A proline in a loop, just after a glycine, is the most distinctive residue of this site: together they offer a small nonpolar ring beside a stretch of backbone with no side chain to shield it. The target is a PTS EIIB type-1 domain-containing protein from Pasteurellaceae, and the binder is a helical minibinder of 87 residues. All structures and effects on binding here are computed, not measured, and may be mistaken.

Target sequence: MFGLFKKTTKTESNETLPIDPADLLKALGGEGNIEQISSCITRLRAKLKDLSKVDSEALKTLGAAEVVNVSSGVQAIFGPLSADYAQALNKLLTKE

Starting binder sequence: SKEEALEIVETIIELLKSMKADSEEAIEIFKNFAKMLKGILKEVPGLEKDEILKKAFKMLDKIDDNPQDKKDILKFIALKLKKKIKQ

Predicted complex (target, then binder):
């Protein structure tokens, strides 16, 4: 029981993402549109069911330098934020 | 000046759109772009305080062996600088 309270303690403000990860989820076409989220060094990678549901302008407003369409999804150039955003999205997706 | 900084940033963005990352010339050009963007960070007041820009420049310094990753981060930096200068 002792470790559970430490894991639920809120983290410091410098661990707060610049944007709400739910906005990323929405821009990618919603929870049901996502097959897989990963990242490389400079890019958030999303395998998606339906590319027409992607709001590329929303992704750019959220900070993507470019949104690249690939055969099974999109890659958004979030630079240094890419891994953090992938982690945040995967946490949302596992929460269901 | 802000006007000169903005012109440089916009030129780099346009050049990055047209460049392929796989040429030997691209490596030297990207090094020059990195120097120019670092100079703008020092010239325009307040930009050096942006935490996302700080992280992006640190990442740029760590990327030595992947021209595509360098191009990606240079474009991210240039677009972020453009937005901040226009504020």
């Amino acid at each position: 029981m002792f470790g559970l309270f430490k894991k639920t303690t809120k983290t410091e403000s410098n661990e707060t993402l610049p944007i709400d990860p739910a906005d990323l989820l929405k821009a990618l076409g919603g929870e049901g549109n996502i097959e897989q989220i990963s990242s490389c060094i400079t890019r958030l990678r999303a395998k998606l069911k339906d590319l027409s549901k992607v709001d590329s302008e929303a992704l750019k407003t959220l900070g993507a330098a470019e949104v690249v369409n690939v055969s099974s999804g999109v890659q958004a150039i979030f630079g240094p934020l890419s891994a953090d955003y992938a982690q945040a999205l995967n946490k949302l997706l596992t929460k269901e | 000046s802000k006007e000169e900084a903005l012109e440089i940033v916009e030129t780099i963005i346009e050049l990055l759109k047209s460049m392929k990352a796989d040429s030997e010339e691209a490596i030297e050009i990207f090094k020059n772009f990195a120097k120019m963007l670092k100079g703008i960070l020092k010239e325009v007041p307040g930009l050096e305080k942006d935490e996302i820009l700080k992280k992006a420049f640190k990442m740029l310094d760590k990327i030595d062996d992947n021209p595509q990753d360098k191009k990606d981060i240079l474009k991210f930096i240039a677009l972020k600088l453009k937005k901040k200068i226009k504020q």

The binder meets the target with its third and fourth helices. From helix 3, Ile52, Lys55, Ala56 and Met59 gather around the target's Pro80 and its neighbours. From helix 4, Asp69, Asp72, Ile73, Lys75, Phe76 and Leu79 span the target's Thr42 loop, the Gly79 loop and the strand carrying Ala65. Each design is compared with the parent sequence, meaning the best one found up to that point.

## Design 1: D69S

D69S is neither a better nor a poorer predicted binder. The binder's Asp69 rests against the target's Thr42, whereas the shorter serine only grazes Ile41 and Thr42. Nearby, the binder's Ile63 picks up a contact with Ile41. The charge at position 69 seems dispensable, and the parent sequence stays.

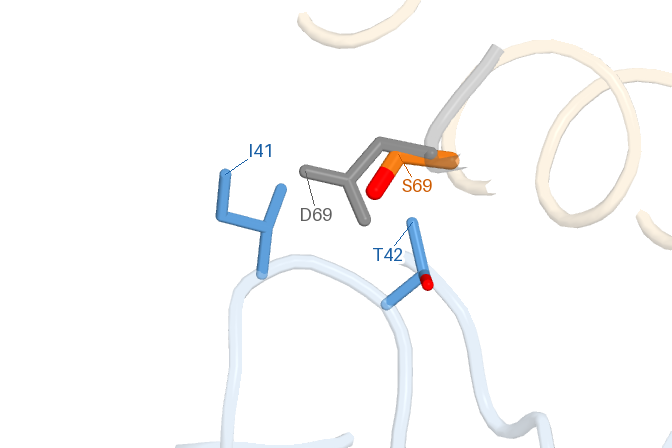
D69S beside the target's Ile41 and Thr42, with the old side chain in gray, the new one in orange and target residues in blue. Throughout, dashed lines are the polar contacts of just the one model drawn; the discussion ignores those that don't recur across predictions.

## Design 2: D72R

With D72R, the design is a much poorer predicted binder. In the parent sequence, Asp72 hydrogen-bonds to the target's Thr42, lies against Thr42 and Ile77, and forms a salt bridge with Arg43. The variant yields no reliable binding pose. The likely cause is that a long, positive side chain now faces Arg43, replacing attraction with repulsion.

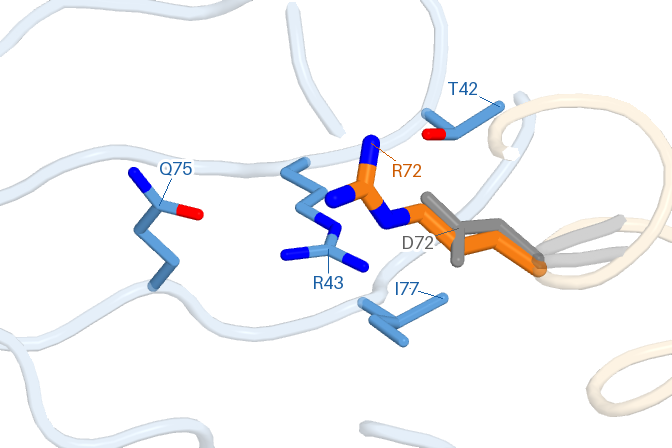
D72R overlaid on the parent's pose, with the target's Thr42, Arg43, Gln75 and Ile77.

## Design 3: F76Q

F76Q makes a far poorer predicted binder. The ring of the binder's Phe76 covers the target's Ala65, Phe78, Gly79 and Pro80, and with glutamine there the complex cannot be modelled with confidence. A flexible amide is probably a weak substitute for a broad, flat face on this largely nonpolar patch.

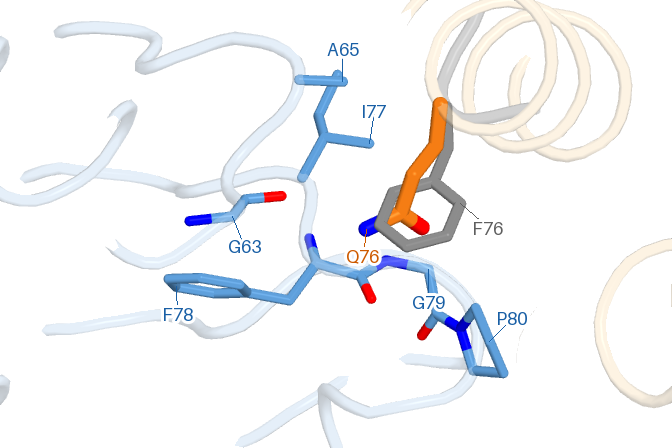
F76Q superimposed on the parent's pose, near the target's Ala65, Phe78, Gly79 and Pro80.

## Design 4: I73Y

The I73Y design is a poorer predicted binder. The binder's Ile73 touches only the target's Gly79, while tyrosine reaches Ile41, Thr42 and Pro80 as well and hydrogen-bonds to the Ile41 backbone. The binder's Met59 loses its contact with Gly79. These contacts do not readily explain the decline, though a rigid ring may be an awkward fit between the two target loops.

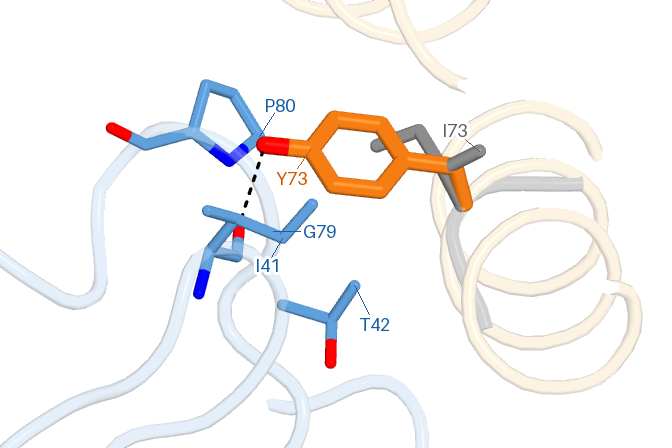
I73Y with the target's Ile41, Thr42, Gly79 and Pro80.

## Design 5: F76N

F76N gives a much poorer predicted binder. As with glutamine, no dependable pose emerges. Asparagine is polar and shorter still, so it presumably cannot replace the ring's coverage of the target's Ala65 and the loop from Phe78 to Pro80.

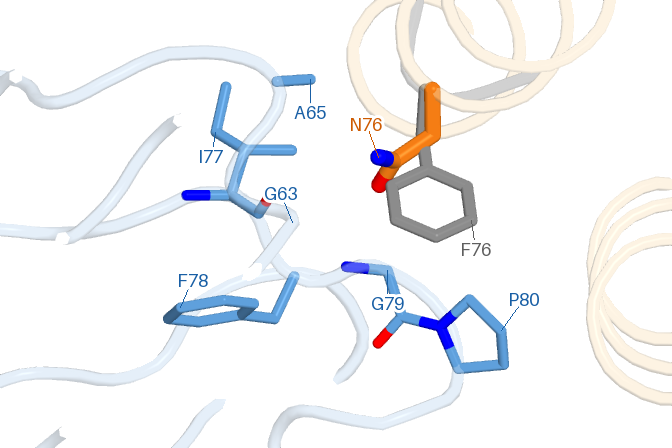
F76N placed on the parent's pose, near the target's Ala65, Phe78, Gly79 and Pro80.

## Design 6: K55A

As a predicted binder, K55A is level with the parent sequence. The binder's Lys55 leans on the target's Pro80, and alanine keeps that contact, while the binder's Ile63 gains one with Ile41. In this background, the part of the side chain nearest the helix appears to be enough. Lysine is retained.

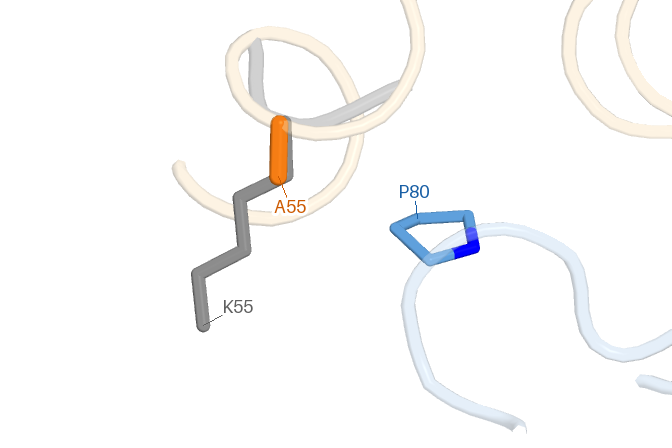
K55A next to the target's Pro80.

## Design 7: I63V

I63V leaves predicted binding essentially unchanged. Ile63, in a binder loop, only brushes the target's Ile41 and Thr42, and valine just brushes Ile41. With so little contact to begin with, removing one carbon probably costs little. The parent sequence stands.

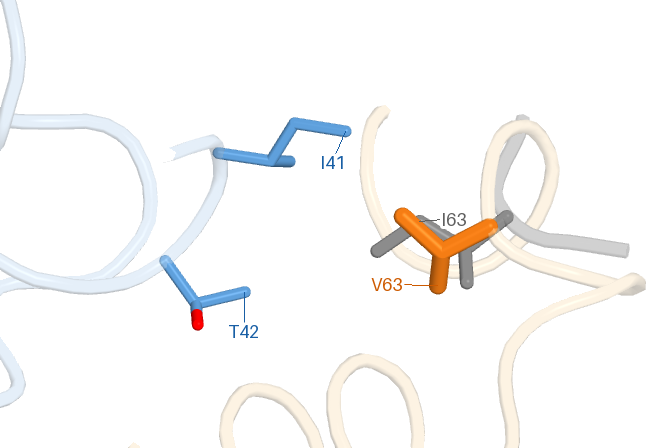
I63V near the target's Ile41 and Thr42.

## Design 8: I73M

I73M is a better predicted binder. Where isoleucine meets only the target's Gly79, methionine lies across Thr42, Gly79 and Pro80. Elsewhere on the binder, Lys55 gains a hydrogen bond to the Pro80 backbone and a salt bridge with the target's Asp84, Ile63 settles against Ile41, and Met59 leaves Gly79.

Tyrosine reaches these same target residues and also takes Met59 off Gly79, so reach alone cannot be the explanation. More likely, the slim, flexible methionine follows the surface between the loops in a way a ring cannot. This design becomes the parent sequence.

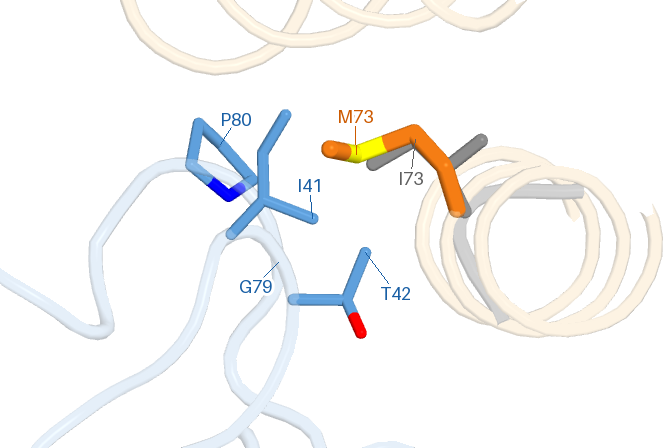
I73M with the target's Ile41, Thr42, Gly79 and Pro80.

## Design 9: F76L

F76L, made on the Met73 background, is a far poorer predicted binder. In this parent, Phe76 covers the target's Phe78, Gly79 and Pro80. Leucine touches Ala65 and Phe78 but falls short of Gly79 and Pro80, and the binder's Met73 loses Thr42. Taken with the two amides, this suggests that hydrophobicity is not enough and that the position needs the breadth of an aromatic ring.

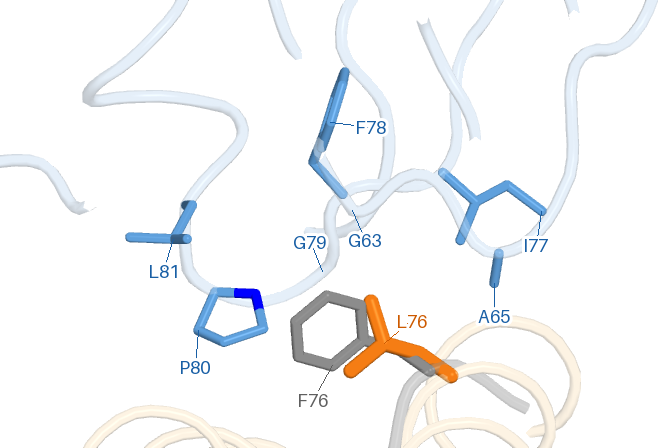
F76L with the target's Ala65, Phe78, Gly79, Pro80 and surrounding residues.

## Design 10: F76W

F76W yields a better predicted binder. Tryptophan keeps the contacts with the target's Phe78, Gly79 and Pro80, takes in Ala65, and makes hydrogen bonds to the backbone at Gly63 and Phe78. The binder's Asp69 comes away from Thr42.

The indole offers a larger flat surface than phenylalanine, plus an NH that can donate to a backbone carbonyl, and both plausibly contribute. The parent sequence now carries I73M/F76W.

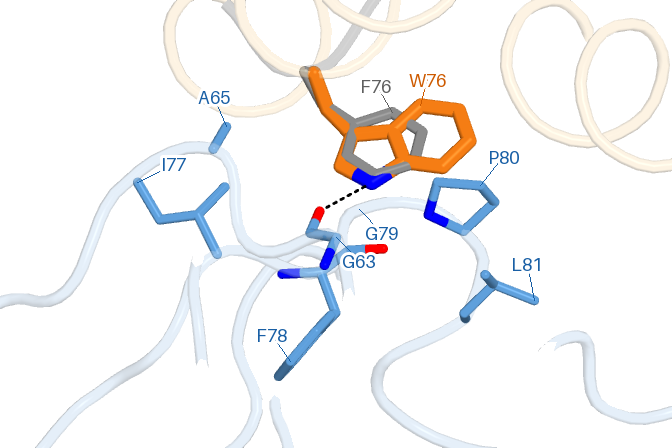
F76W with the target's Gly63, Ala65, Phe78, Gly79, Pro80 and their neighbours.

## Design 11: A56V

A56V produces a much poorer predicted binder. Both alanine and valine touch the target's Pro80, but the neighbouring contacts change. The binder's Ile52 loses Pro18 and Leu81, and Lys55 loses its hydrogen bond to the Pro80 backbone, although Asp69 regains Thr42. The branched valine probably acts as a wedge, holding helix 3 away from the target where alanine lets it sit close.

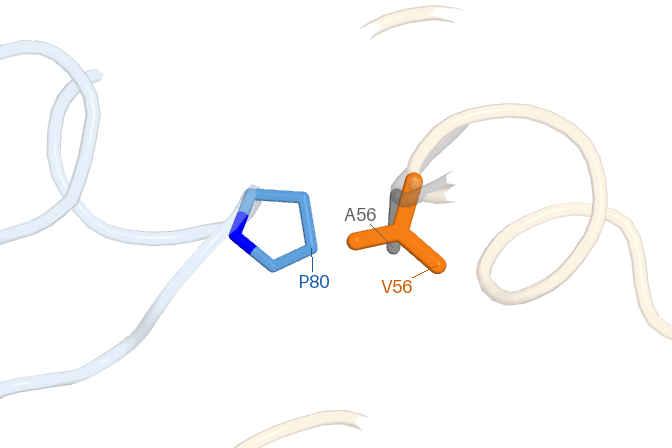
A56V against the target's Pro80.

## Design 12: K83R

K83R is a comparable predicted binder to the parent sequence. Lys83, on the binder's helix 4, has no lasting contact with the target, while arginine reaches the backbone of the target's Lys60 with a hydrogen bond. A bond at the rim, competing with water, may be worth little. The mutation is not carried forward.

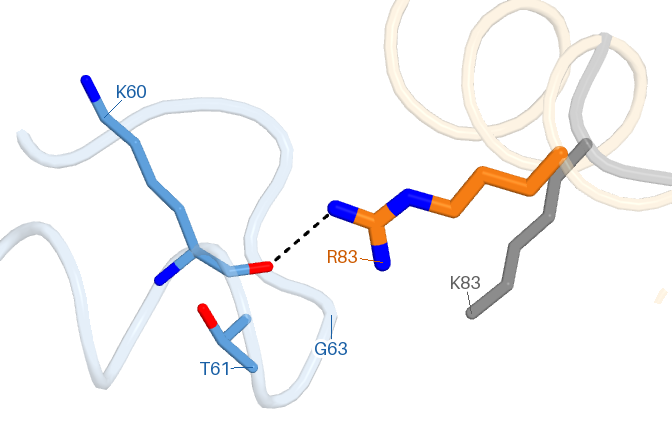
K83R near the target's Lys60, Thr61 and Gly63.

## Design 13: K17R

Predicted binding is about the same with K17R. Position 17 lies on the binder's helix 1, where neither lysine nor arginine engages the target consistently. That is unsurprising for a charge-preserving mutation away from the interface, and the parent sequence is kept.

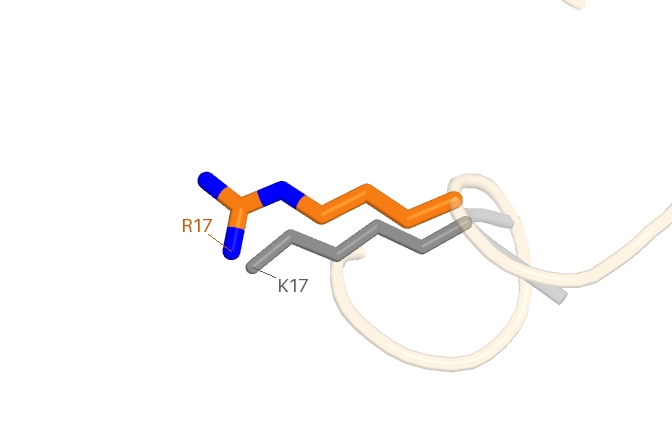
K17R on the binder, with no target residue close enough to be drawn.

## Design 14: D69I

D69I results in a poorer predicted binder. In the current parent, Asp69 sits against the target's Ile41, and isoleucine does the same, so the contacts leave the difference unexplained. Since serine is tolerated in the earlier background, the loss of charge is an unlikely cause. A branched, nonpolar side chain may simply suit this position less well than a polar one.

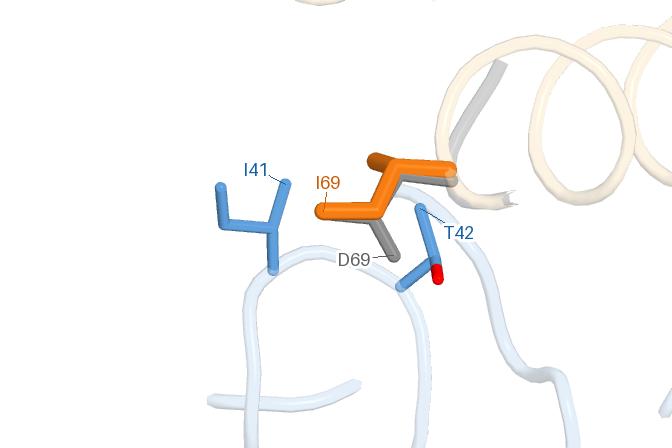
D69I beside the target's Ile41 and Thr42.

## Design 15: I52V

The I52V design is no better and no poorer as a predicted binder. Ile52, on the binder's helix 3, touches the target's Pro18 and Leu81, and the shorter valine keeps only Leu81. The Pro18 contact therefore seems to add little by itself. Isoleucine stays.

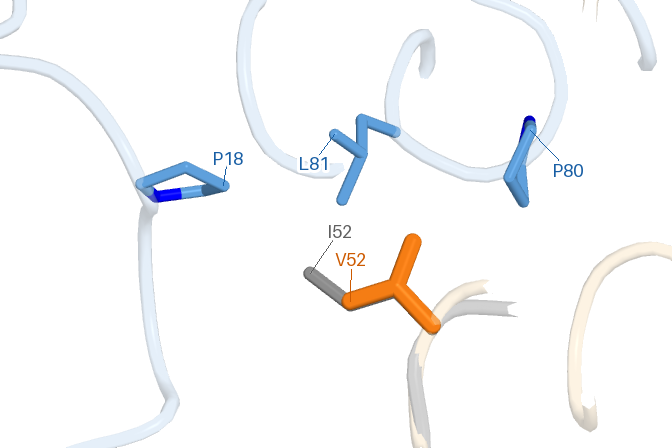
I52V with the target's Pro18, Pro80 and Leu81.

## Design 16: D69E

D69E makes a similar predicted binder to the parent sequence. Glutamate keeps the aspartate's contact with the target's Ile41 and extends to Thr42, with no clear benefit. This fits a position that accepts polar side chains of different lengths, and Asp69 remains.

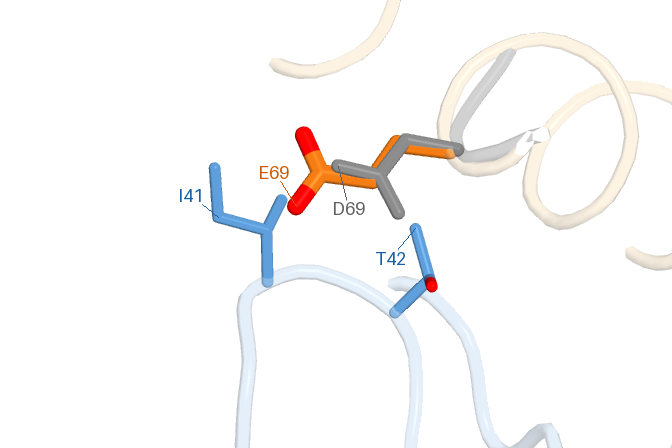
D69E beside the target's Ile41 and Thr42.

## The resulting design

The best design overall is I73M/F76W, from design 10. It is a far better predicted binder than the starting sequence, and its interface is modelled with confidence.

Final binder sequence: SKEEALEIVETIIELLKSMKADSEEAIEIFKNFAKMLKGILKEVPGLEKDEILKKAFKMLDKIDDNPQDKKDMLKWIALKLKKKIKQ

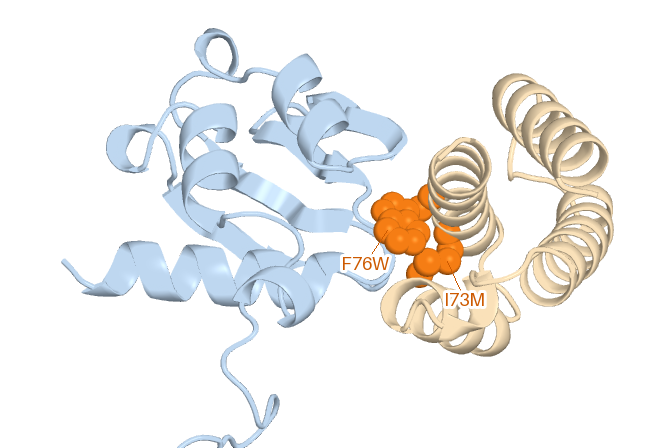
The whole final complex, with the target in pale blue, the binder in pale orange and the side chains that differ from the start as orange spheres.

## What this target wants

The predictions favor a binder that closely covers the target's Phe78, Gly79 and Pro80. Binder position 76 needs a large aromatic side chain, and tryptophan, which also hydrogen-bonds to the target backbone, does best of those tried. Position 73 favors a flexible, nonpolar methionine linking Thr42 to Gly79 and Pro80. Position 56 favors a small alanine against Pro80, and position 72 an aspartate paired with Thr42 and Arg43.

Around this core, the binder's Met59 touches Pro80, Leu79 touches Ala65, and Lys75 pairs with Glu66, though none is tested by mutation. Lys55 pairs with the target's Asp84 in the final model, but its tolerance of alanine is seen only before that salt bridge forms. Binder positions 17, 52, 63 and 83 accept conservative mutations, and 69 accepts the polar residues tried.

The predictions argue against amides or leucine at 76, arginine at 72, valine at 56, tyrosine at 73 and isoleucine at 69. An added contact or hydrogen bond does not guarantee better predicted binding; the gains come from side chains that appear to fit the surface around the target's Gly79 and Pro80.